# Reading a nanobody interface on a Providencia DUF3024 protein

A glutamate stands out on one strand of the DUF3024 domain-containing protein from Providencia: a negative charge among hydrophobic side chains, with an arginine nearby. This protein is our target, and the binder is a nanobody. Every structure and binding effect described here comes from computation, with nothing measured.

Target: MLAKYILNTLEKPATCEVIFEQLQQDVQSEVMQVIRRWRFHDAVILQCTEEIELSIPNNDSQCPERWIIWQVIDSAGRSVFPQRKEFFSLCQQAFWLKMQIAKESVEIETN

Starting nanobody: EVQLLESGGGEVQPGGSLRLSCAASGFPTPEFDMSWYRQAPGKQREWVSTIGRVGTTPYAESVKGRFTISRDNAKNTLYLQMSSLRAEDTAVYYCAKTPSFFLLEENLLGSFTYWGQGTLVTVKP

Co-folded model of the target and the binder:
Amino acid sequence: MLAKYILNTLEKPATCEVIFEQLQQDVQSEVMQVIRRWRFHDAVILQCTEEIELSIPNNDSQCPERWIIWQVIDSAGRSVFPQRKEFFSLCQQAFWLKMQIAKESVEIETN
Amino acid sequence: EVQLLESGGGEVQPGGSLRLSCAASGFPTPEFDMSWYRQAPGKQREWVSTIGRVGTTPYAESVKGRFTISRDNAKNTLYLQMSSLRAEDTAVYYCAKTPSFFLLEENLLGSFTYWGQGTLVTVKP
Repeated sequence: MLAKYILNTLEKPATCEVIFEQLQQDVQSEVMQVIRRWRFHDAVILQCTEEIELSIPNNDSQCPERWIIWQVIDSAGRSVFPQRKEFFSLCQQAFWLKMQIAKESVEIETN
Repeated sequence: EVQLLESGGGEVQPGGSLRLSCAASGFPTPEFDMSWYRQAPGKQREWVSTIGRVGTTPYAESVKGRFTISRDNAKNTLYLQMSSLRAEDTAVYYCAKTPSFFLLEENLLGSFTYWGQGTLVTVKP
């Protein structure tokens, strides 16, 4: 489950290895592009690409817009789905992750 | 508790140098992106520089070649070495901890950008 790998990068960053990191400032669009590749204990490799606006809103922005692309670079022979996921805000990512974990946690105890 | 405490601000002449420090507590700085931002009166807070988890150090175009971000992992402290200072560099400088390169507010997963209180840098006209 892709969502579980993503959550580990957010909740347990010391347990995930960043094996590549690149930042590129796009002066024309006033954004920073950040590319990271994460290697996990089971040898799965993901890439995260983000485009982040360089200015901070001064008012009631609750969820900054941010283009976020997660891609499976090496599944290490595992079924990691989806193989690509895109978000247009941090809230959209957080909501999707929360819903994915809720699906995984729906194991009904049978009598 | 996450705490960030900036110091080293002050008044300098144009062309002068200052070294800002950010003492961090409540988390190990090597596990996170750490950044400097600044805010001049009446302006939006702007990004200055970041030091990433593998030591990548991008800079805003306005400060490239004049500012150097660094981190002392043993002291859990972030630094900004500023040189060739200009009047335009006058601002309150903020240290920030991000769970990803840049995040303004708590999201549904509890991931935050944490800010220090700021330290004032004044470059005389």

Numbering runs sequentially along each chain, without an antibody scheme. The glutamate is target E21, and the nanobody's CDR2 loop meets it through R53, V54 and T56. Binder D33 pairs with the arginine, target R36, while binder W47 and P58 rest on target M32.

Each candidate makes one or more swaps in the working design, the best nanobody so far, and is compared with it. Residues belong to the binder unless marked as the target's.

## Candidate 1: G52R

Problem: G52 in CDR2 grazes target E21 and R36. What happens with arginine here?

Solution: The swap is predicted to be strongly deleterious, and no reliable pose emerges. Arginine could in principle pair with the glutamate, but there may be no room for it.

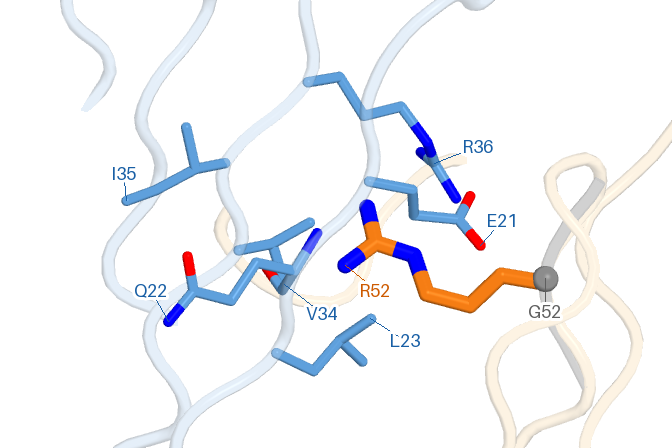
G52R laid onto the earlier pose near target E21, L23 and R36, with the old residue gray, the new one orange and the target's residues blue. In every panel, a dashed line is a polar contact in that particular model; the description keeps to bonds found in a majority of the models.

## Candidate 2: D33E

Problem: D33 in CDR1 forms a salt bridge with target R36, close to the like charge of target E21. How does a longer acid fare?

Solution: It scores below the working design, with an uncertain pose. Since the charge is unchanged, reach probably matters: an extra methylene may misplace the carboxylate between its attractive and repulsive neighbors.

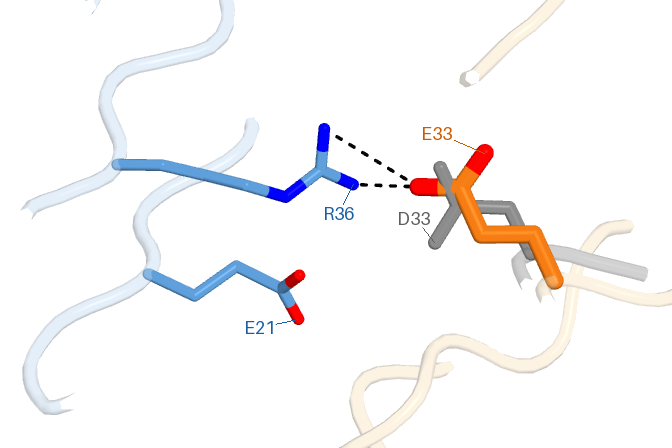
D33E beside target E21 and R36.

## Candidate 3: L104D

Problem: L104 in CDR3 has no lasting contact with the target. Does aspartate make a difference?

Solution: The swap is predicted to be beneficial and enters the working design. D104 makes no stable contact either, but the pose shifts. Direct contacts do not explain the gain.

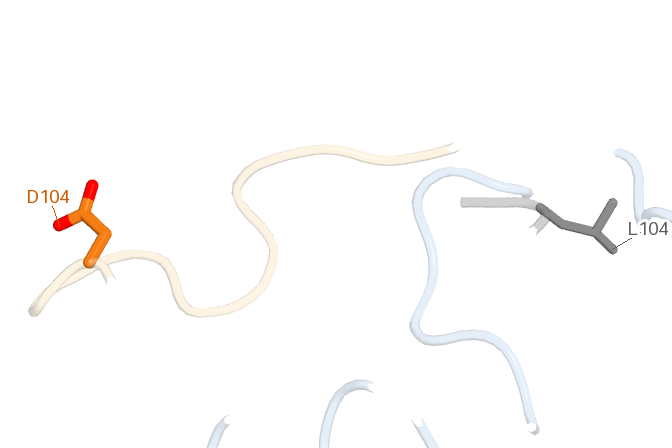
L104D, with the old binder laid onto the new pose and no target residue near enough to draw.

## Candidate 4: G52E

Problem: G52 now lies just within reach of target E21, L23 and R36. What does glutamate do here?

Solution: It underperforms badly in silico and cannot be placed with confidence. Repulsion from target E21 may contribute, but both charges have now fared poorly, suggesting crowding or a need for glycine's flexible backbone.

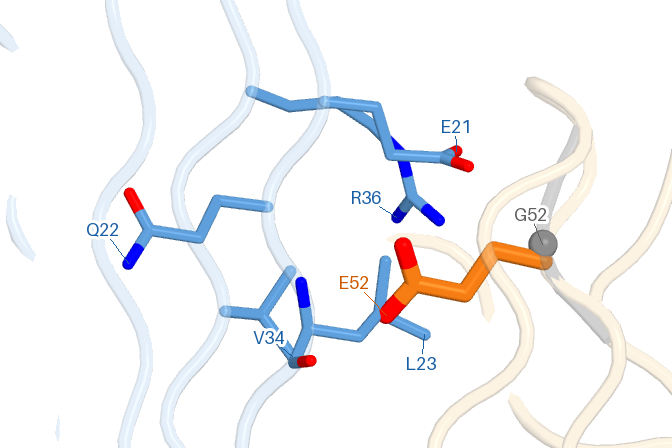
G52E laid onto the earlier pose near target E21, L23 and R36.

## Candidate 5: E31Y

Problem: E31 in CDR1 rests against target P13 and A14, on a helix. How does an aromatic ring compare?

Solution: Tyrosine is predicted to destabilize the complex greatly, leaving no dependable pose. The ring may be too bulky for this spot, or the lost charge may matter.

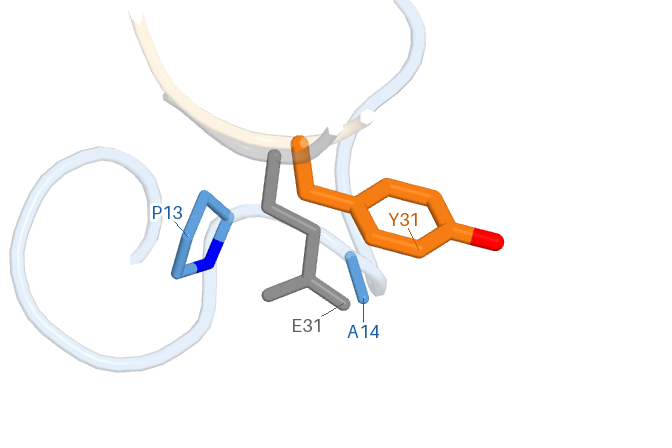
E31Y laid onto the earlier pose beside target P13 and A14.

## Candidate 6: T98I

Problem: T98 in CDR3 makes no consistent target contact. What follows from isoleucine, also branched but nonpolar?

Solution: The candidate outperforms the working design in silico and replaces it. I98 brushes target I52 and R66, and P99 gains a backbone hydrogen bond to that arginine. R53 leaves target P13 and V18 to lie against target R36, despite their like charges. The benefit may come from repositioned loops more than from isoleucine's own light contacts.

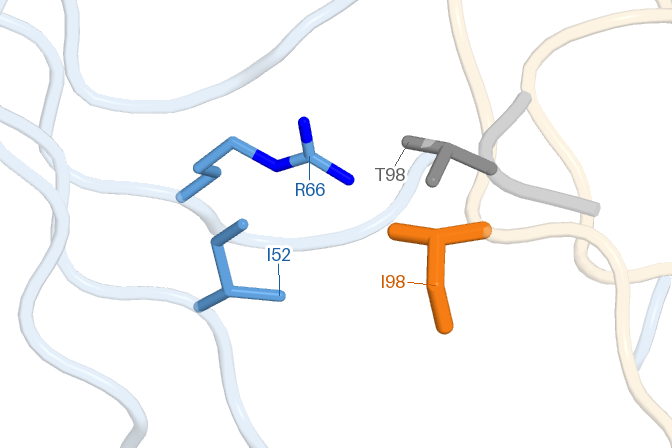
T98I with target I52 and R66.

## Candidate 7: E31Y

Problem: With I98 in place, E31 leans on target P13. How does tyrosine fare in this setting?

Solution: Again it scores far below the working design, with no trustworthy pose. The penalty appears with either residue at position 98, so it probably arises at position 31 itself.

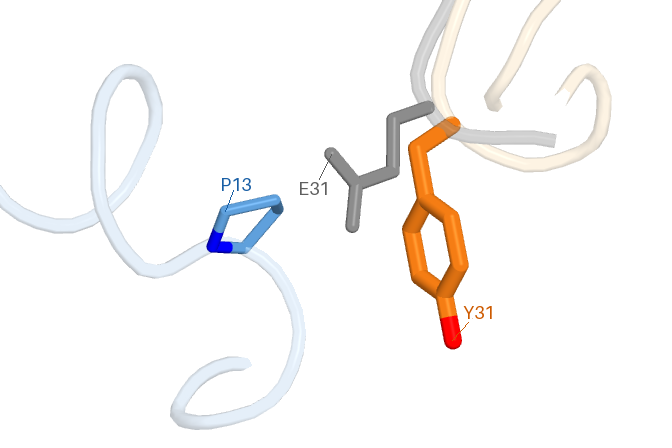
E31Y laid onto the earlier pose beside target P13.

## Candidate 8: F101Y

Problem: In the current pose, F101 in CDR3 skims target L10 and L90, both in helices. What does an added hydroxyl do?

Solution: It is predicted to be neutral, and F101 stays. Y101 settles against target L10, but the closer contact brings no evident advantage.

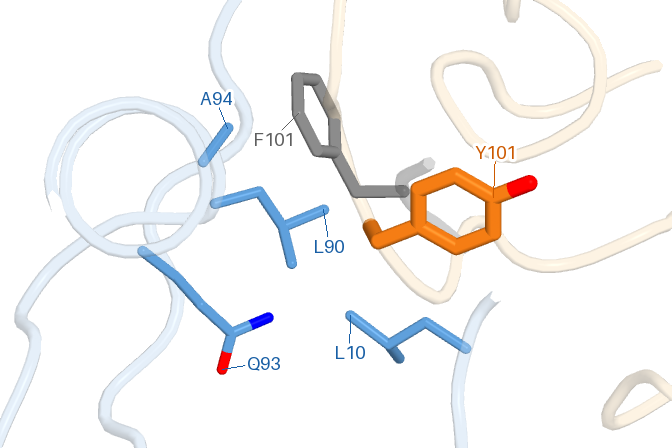
F101Y among target L10, L90, Q93 and A94.

## Candidate 9: V54I + S100E

Problem: V54 in CDR2 contacts target V18 and E21, with a backbone hydrogen bond to the latter. S100 in CDR3 grazes target L10. How do isoleucine and glutamate fare together?

Solution: The pair is predicted to stabilize the complex, and both swaps are carried forward. I54 keeps valine's contacts and adds target F20, while R53 regains target V18. E100 only brushes target L10 and L90, and P99 loses its packing against the latter. Fuller coverage of the hydrophobic strand is a plausible reason, though neither swap is tested alone.

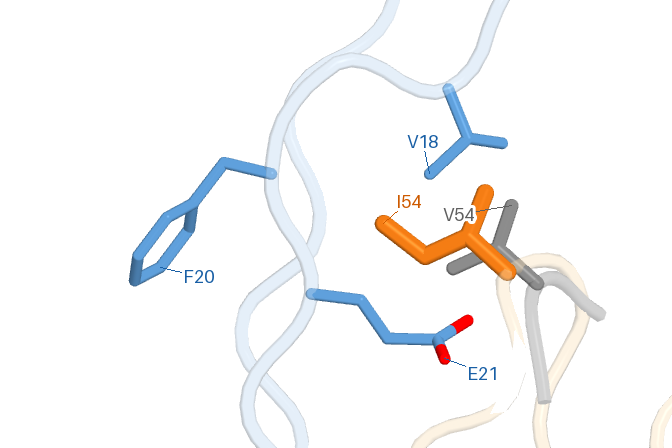
V54I against target V18, F20 and E21.

## Candidate 10: R53V + F101I

Problem: R53 lies along target V18, R36 and W38 and hydrogen-bonds through its backbone to target E21. F101 now rests on target L10. What do two smaller, branched side chains do?

Solution: The candidate scores far below the working design. V53 keeps the backbone bond and target V18 but loses target R36 and W38. I101 moves to target L90, Q93 and A94. Losing arginine's long reach may be the cost, but the two effects cannot be separated.

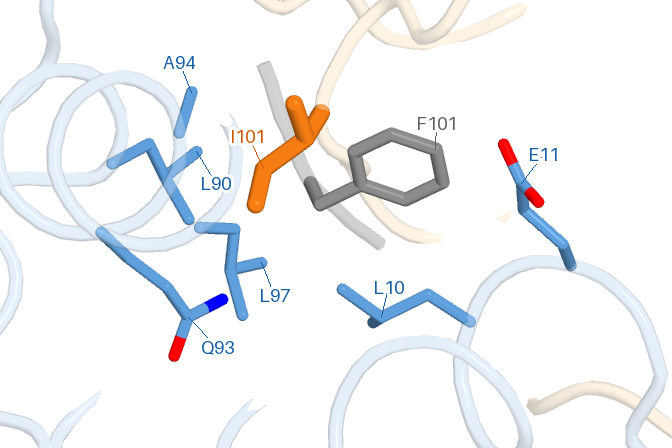
F101I near target L10, L90, Q93 and A94.

## Candidate 11: R53Y

Problem: R53 contacts target V18 and W38 while sitting near the positive charge of target R36. How does a large, uncharged tyrosine compare?

Solution: It is predicted to be strongly deleterious, and its pose is unresolved. Arginine's flexible chain and flat, charged tip may suit the surface around the tryptophan well enough to outweigh the repulsion.

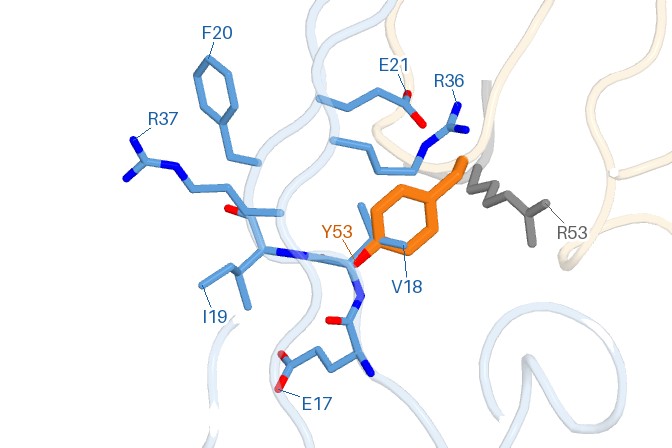
R53Y laid onto the earlier pose near target V18, F20, E21 and R36.

## Candidate 12: E100L + D104E

Problem: E100 lightly touches target L10 and L90, and D104 has no stable target partner. What comes of making the first hydrophobic and lengthening the second?

Solution: The pair underperforms in silico. L100 packs against target L10, E104 still lacks a partner, and F112 loses contact with target D60. A change in CDR3 shape might offset the new packing, and either swap could be responsible.

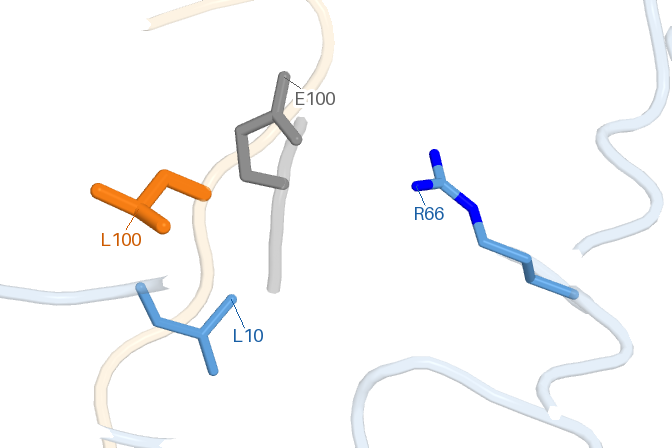
E100L with target L10 and R66.

## Candidate 13: I54N

Problem: I54 covers target V18, F20 and E21. What happens with polar asparagine, of similar size?

Solution: The swap is predicted to destabilize the complex severely. N54 keeps the backbone bond to target E21 and adds a hydrogen bond to the backbone of target V18, but loses target F20. The pose shifts, and F112 leaves target D60. This patch seems to value hydrophobic coverage over an extra hydrogen bond.

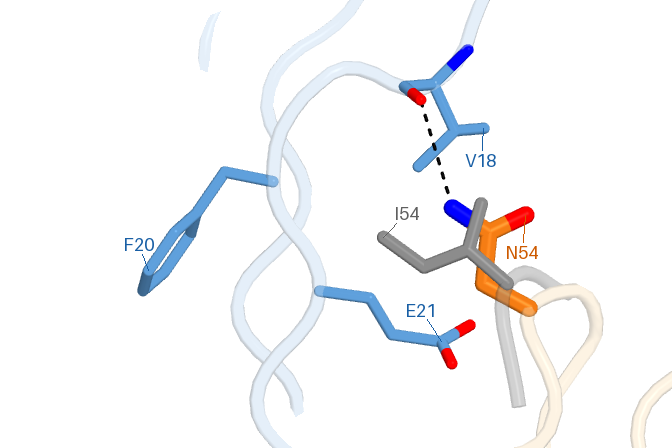
I54N against target V18, F20 and E21.

## Candidate 14: Y59N + F112W

Problem: Y59 in CDR2 just reaches target Q25, and F112 in CDR3 rests on target D60, in a loop. What if the first shrinks and the second grows?

Solution: The pair is predicted to be neutral and is not kept. N59 still grazes target Q25, while W112 spreads over target D60, C63 and P64. Either both swaps matter little or their effects cancel.

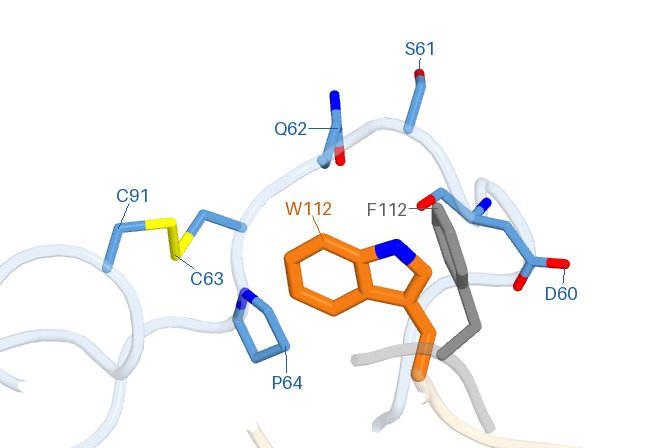
F112W beside target D60, C63 and P64.

## Candidate 15: F112K

Problem: F112 sets its ring against the acidic target D60. How does a positive lysine compare?

Solution: It scores about level with the working design, which keeps F112. K112 makes only glancing contact with target D60 and forms no salt bridge, perhaps because water satisfies both charges.

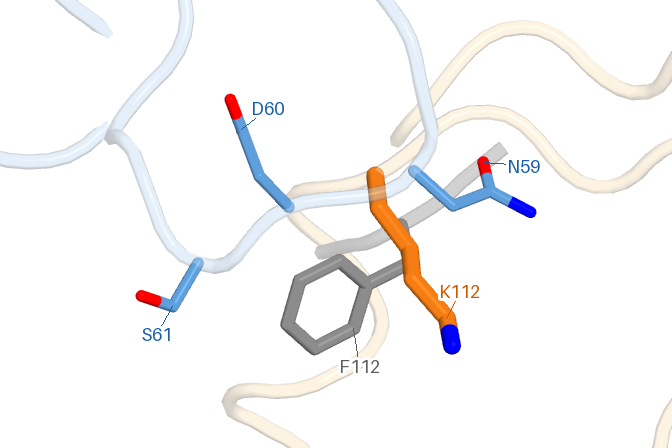
F112K beside target N59, D60 and S61.

## Candidate 16: E31M + G55K

Problem: E31 contacts target P13 and A14, and G55 in CDR2 skims target E21. What do methionine and lysine bring?

Solution: The candidate underperforms by a wide margin in silico, without a reliable pose. As with E31Y, losing the acid may hurt, but lysine could also distort the CDR2 turn. The cause is not isolated.

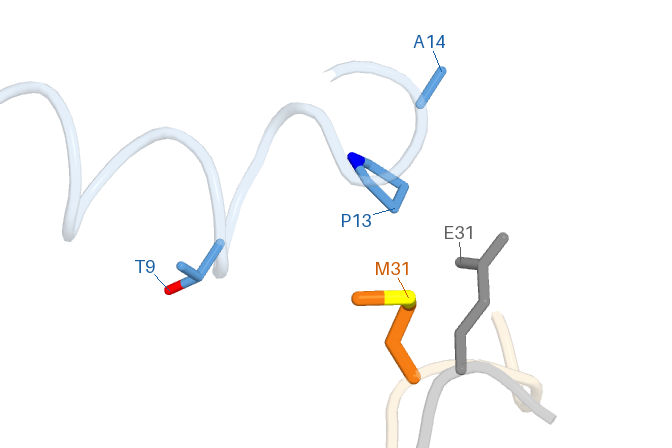
E31M laid onto the earlier pose near target T9, P13 and A14.

## Candidate 17: G52L

Problem: G52 still makes only faint contact with target E21, L23 and R36. How does nonpolar leucine fare?

Solution: It is predicted to be highly deleterious. L52 packs against target E21, L23 and V34, but R53 loses its backbone bond to target E21 and shifts toward target P13. Y37 also loses a hydrogen bond to the backbone of target L54. Positive, negative and nonpolar replacements all fare poorly, suggesting that glycine lets CDR2 sit close to the strand.

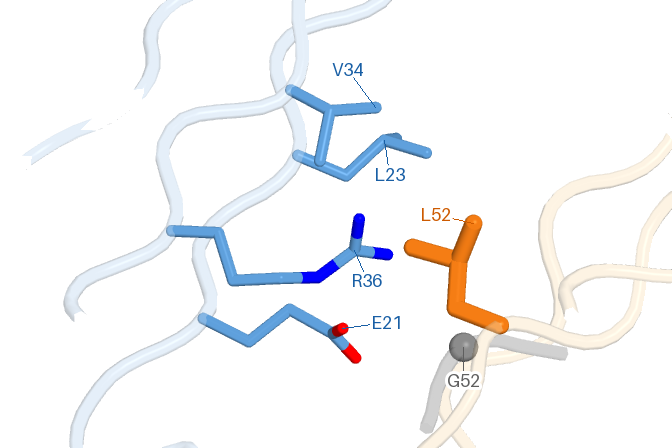
G52L among target E21, L23, V34 and R36.

## The resulting design: V54I + T98I + S100E + L104D

The best design overall is candidate 9: EVQLLESGGGEVQPGGSLRLSCAASGFPTPEFDMSWYRQAPGKQREWVSTIGRIGTTPYAESVKGRFTISRDNAKNTLYLQMSSLRAEDTAVYYCAKIPEFFLDEENLLGSFTYWGQGTLVTVKP

It scores far above the starting nanobody in silico, and its interface is predicted with moderate confidence.

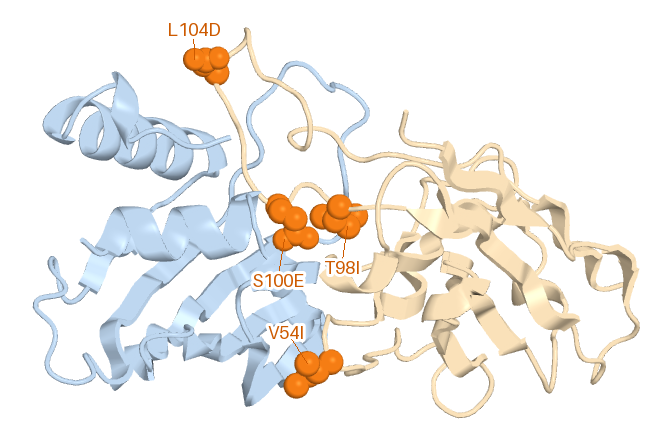
The final complex, with the target pale blue, the binder pale orange and the side chains that differ from the start as orange spheres.

## What this target wants

The predictions favor a CDR2 that lies snugly along the strand bearing target E21, with backbone hydrogen bonds from binder positions 53, 54 and 56. They prefer glycine at 52, a long arginine at 53 reaching target W38, and a hydrophobic side chain at 54, where isoleucine covers target V18 and F20. In CDR1 they favor glutamate at 31 and the short aspartate at 33, paired with target R36. W47, T50 and P58 cover the patch around target M32, though no swap tests them.

In CDR3 the predictions favor isoleucine at 98 and aspartate at 104, despite little or no direct contact. Glutamate at 100 is supported only in combination. Position 101 accepts phenylalanine or tyrosine, and 112 appears tolerant.

The changes to avoid, on these predictions, are bulk at 52, tyrosine at 31 or 53, a longer acid at 33 and polar asparagine at 54. An added contact is worth judging together with what it displaces elsewhere in the modelled interface.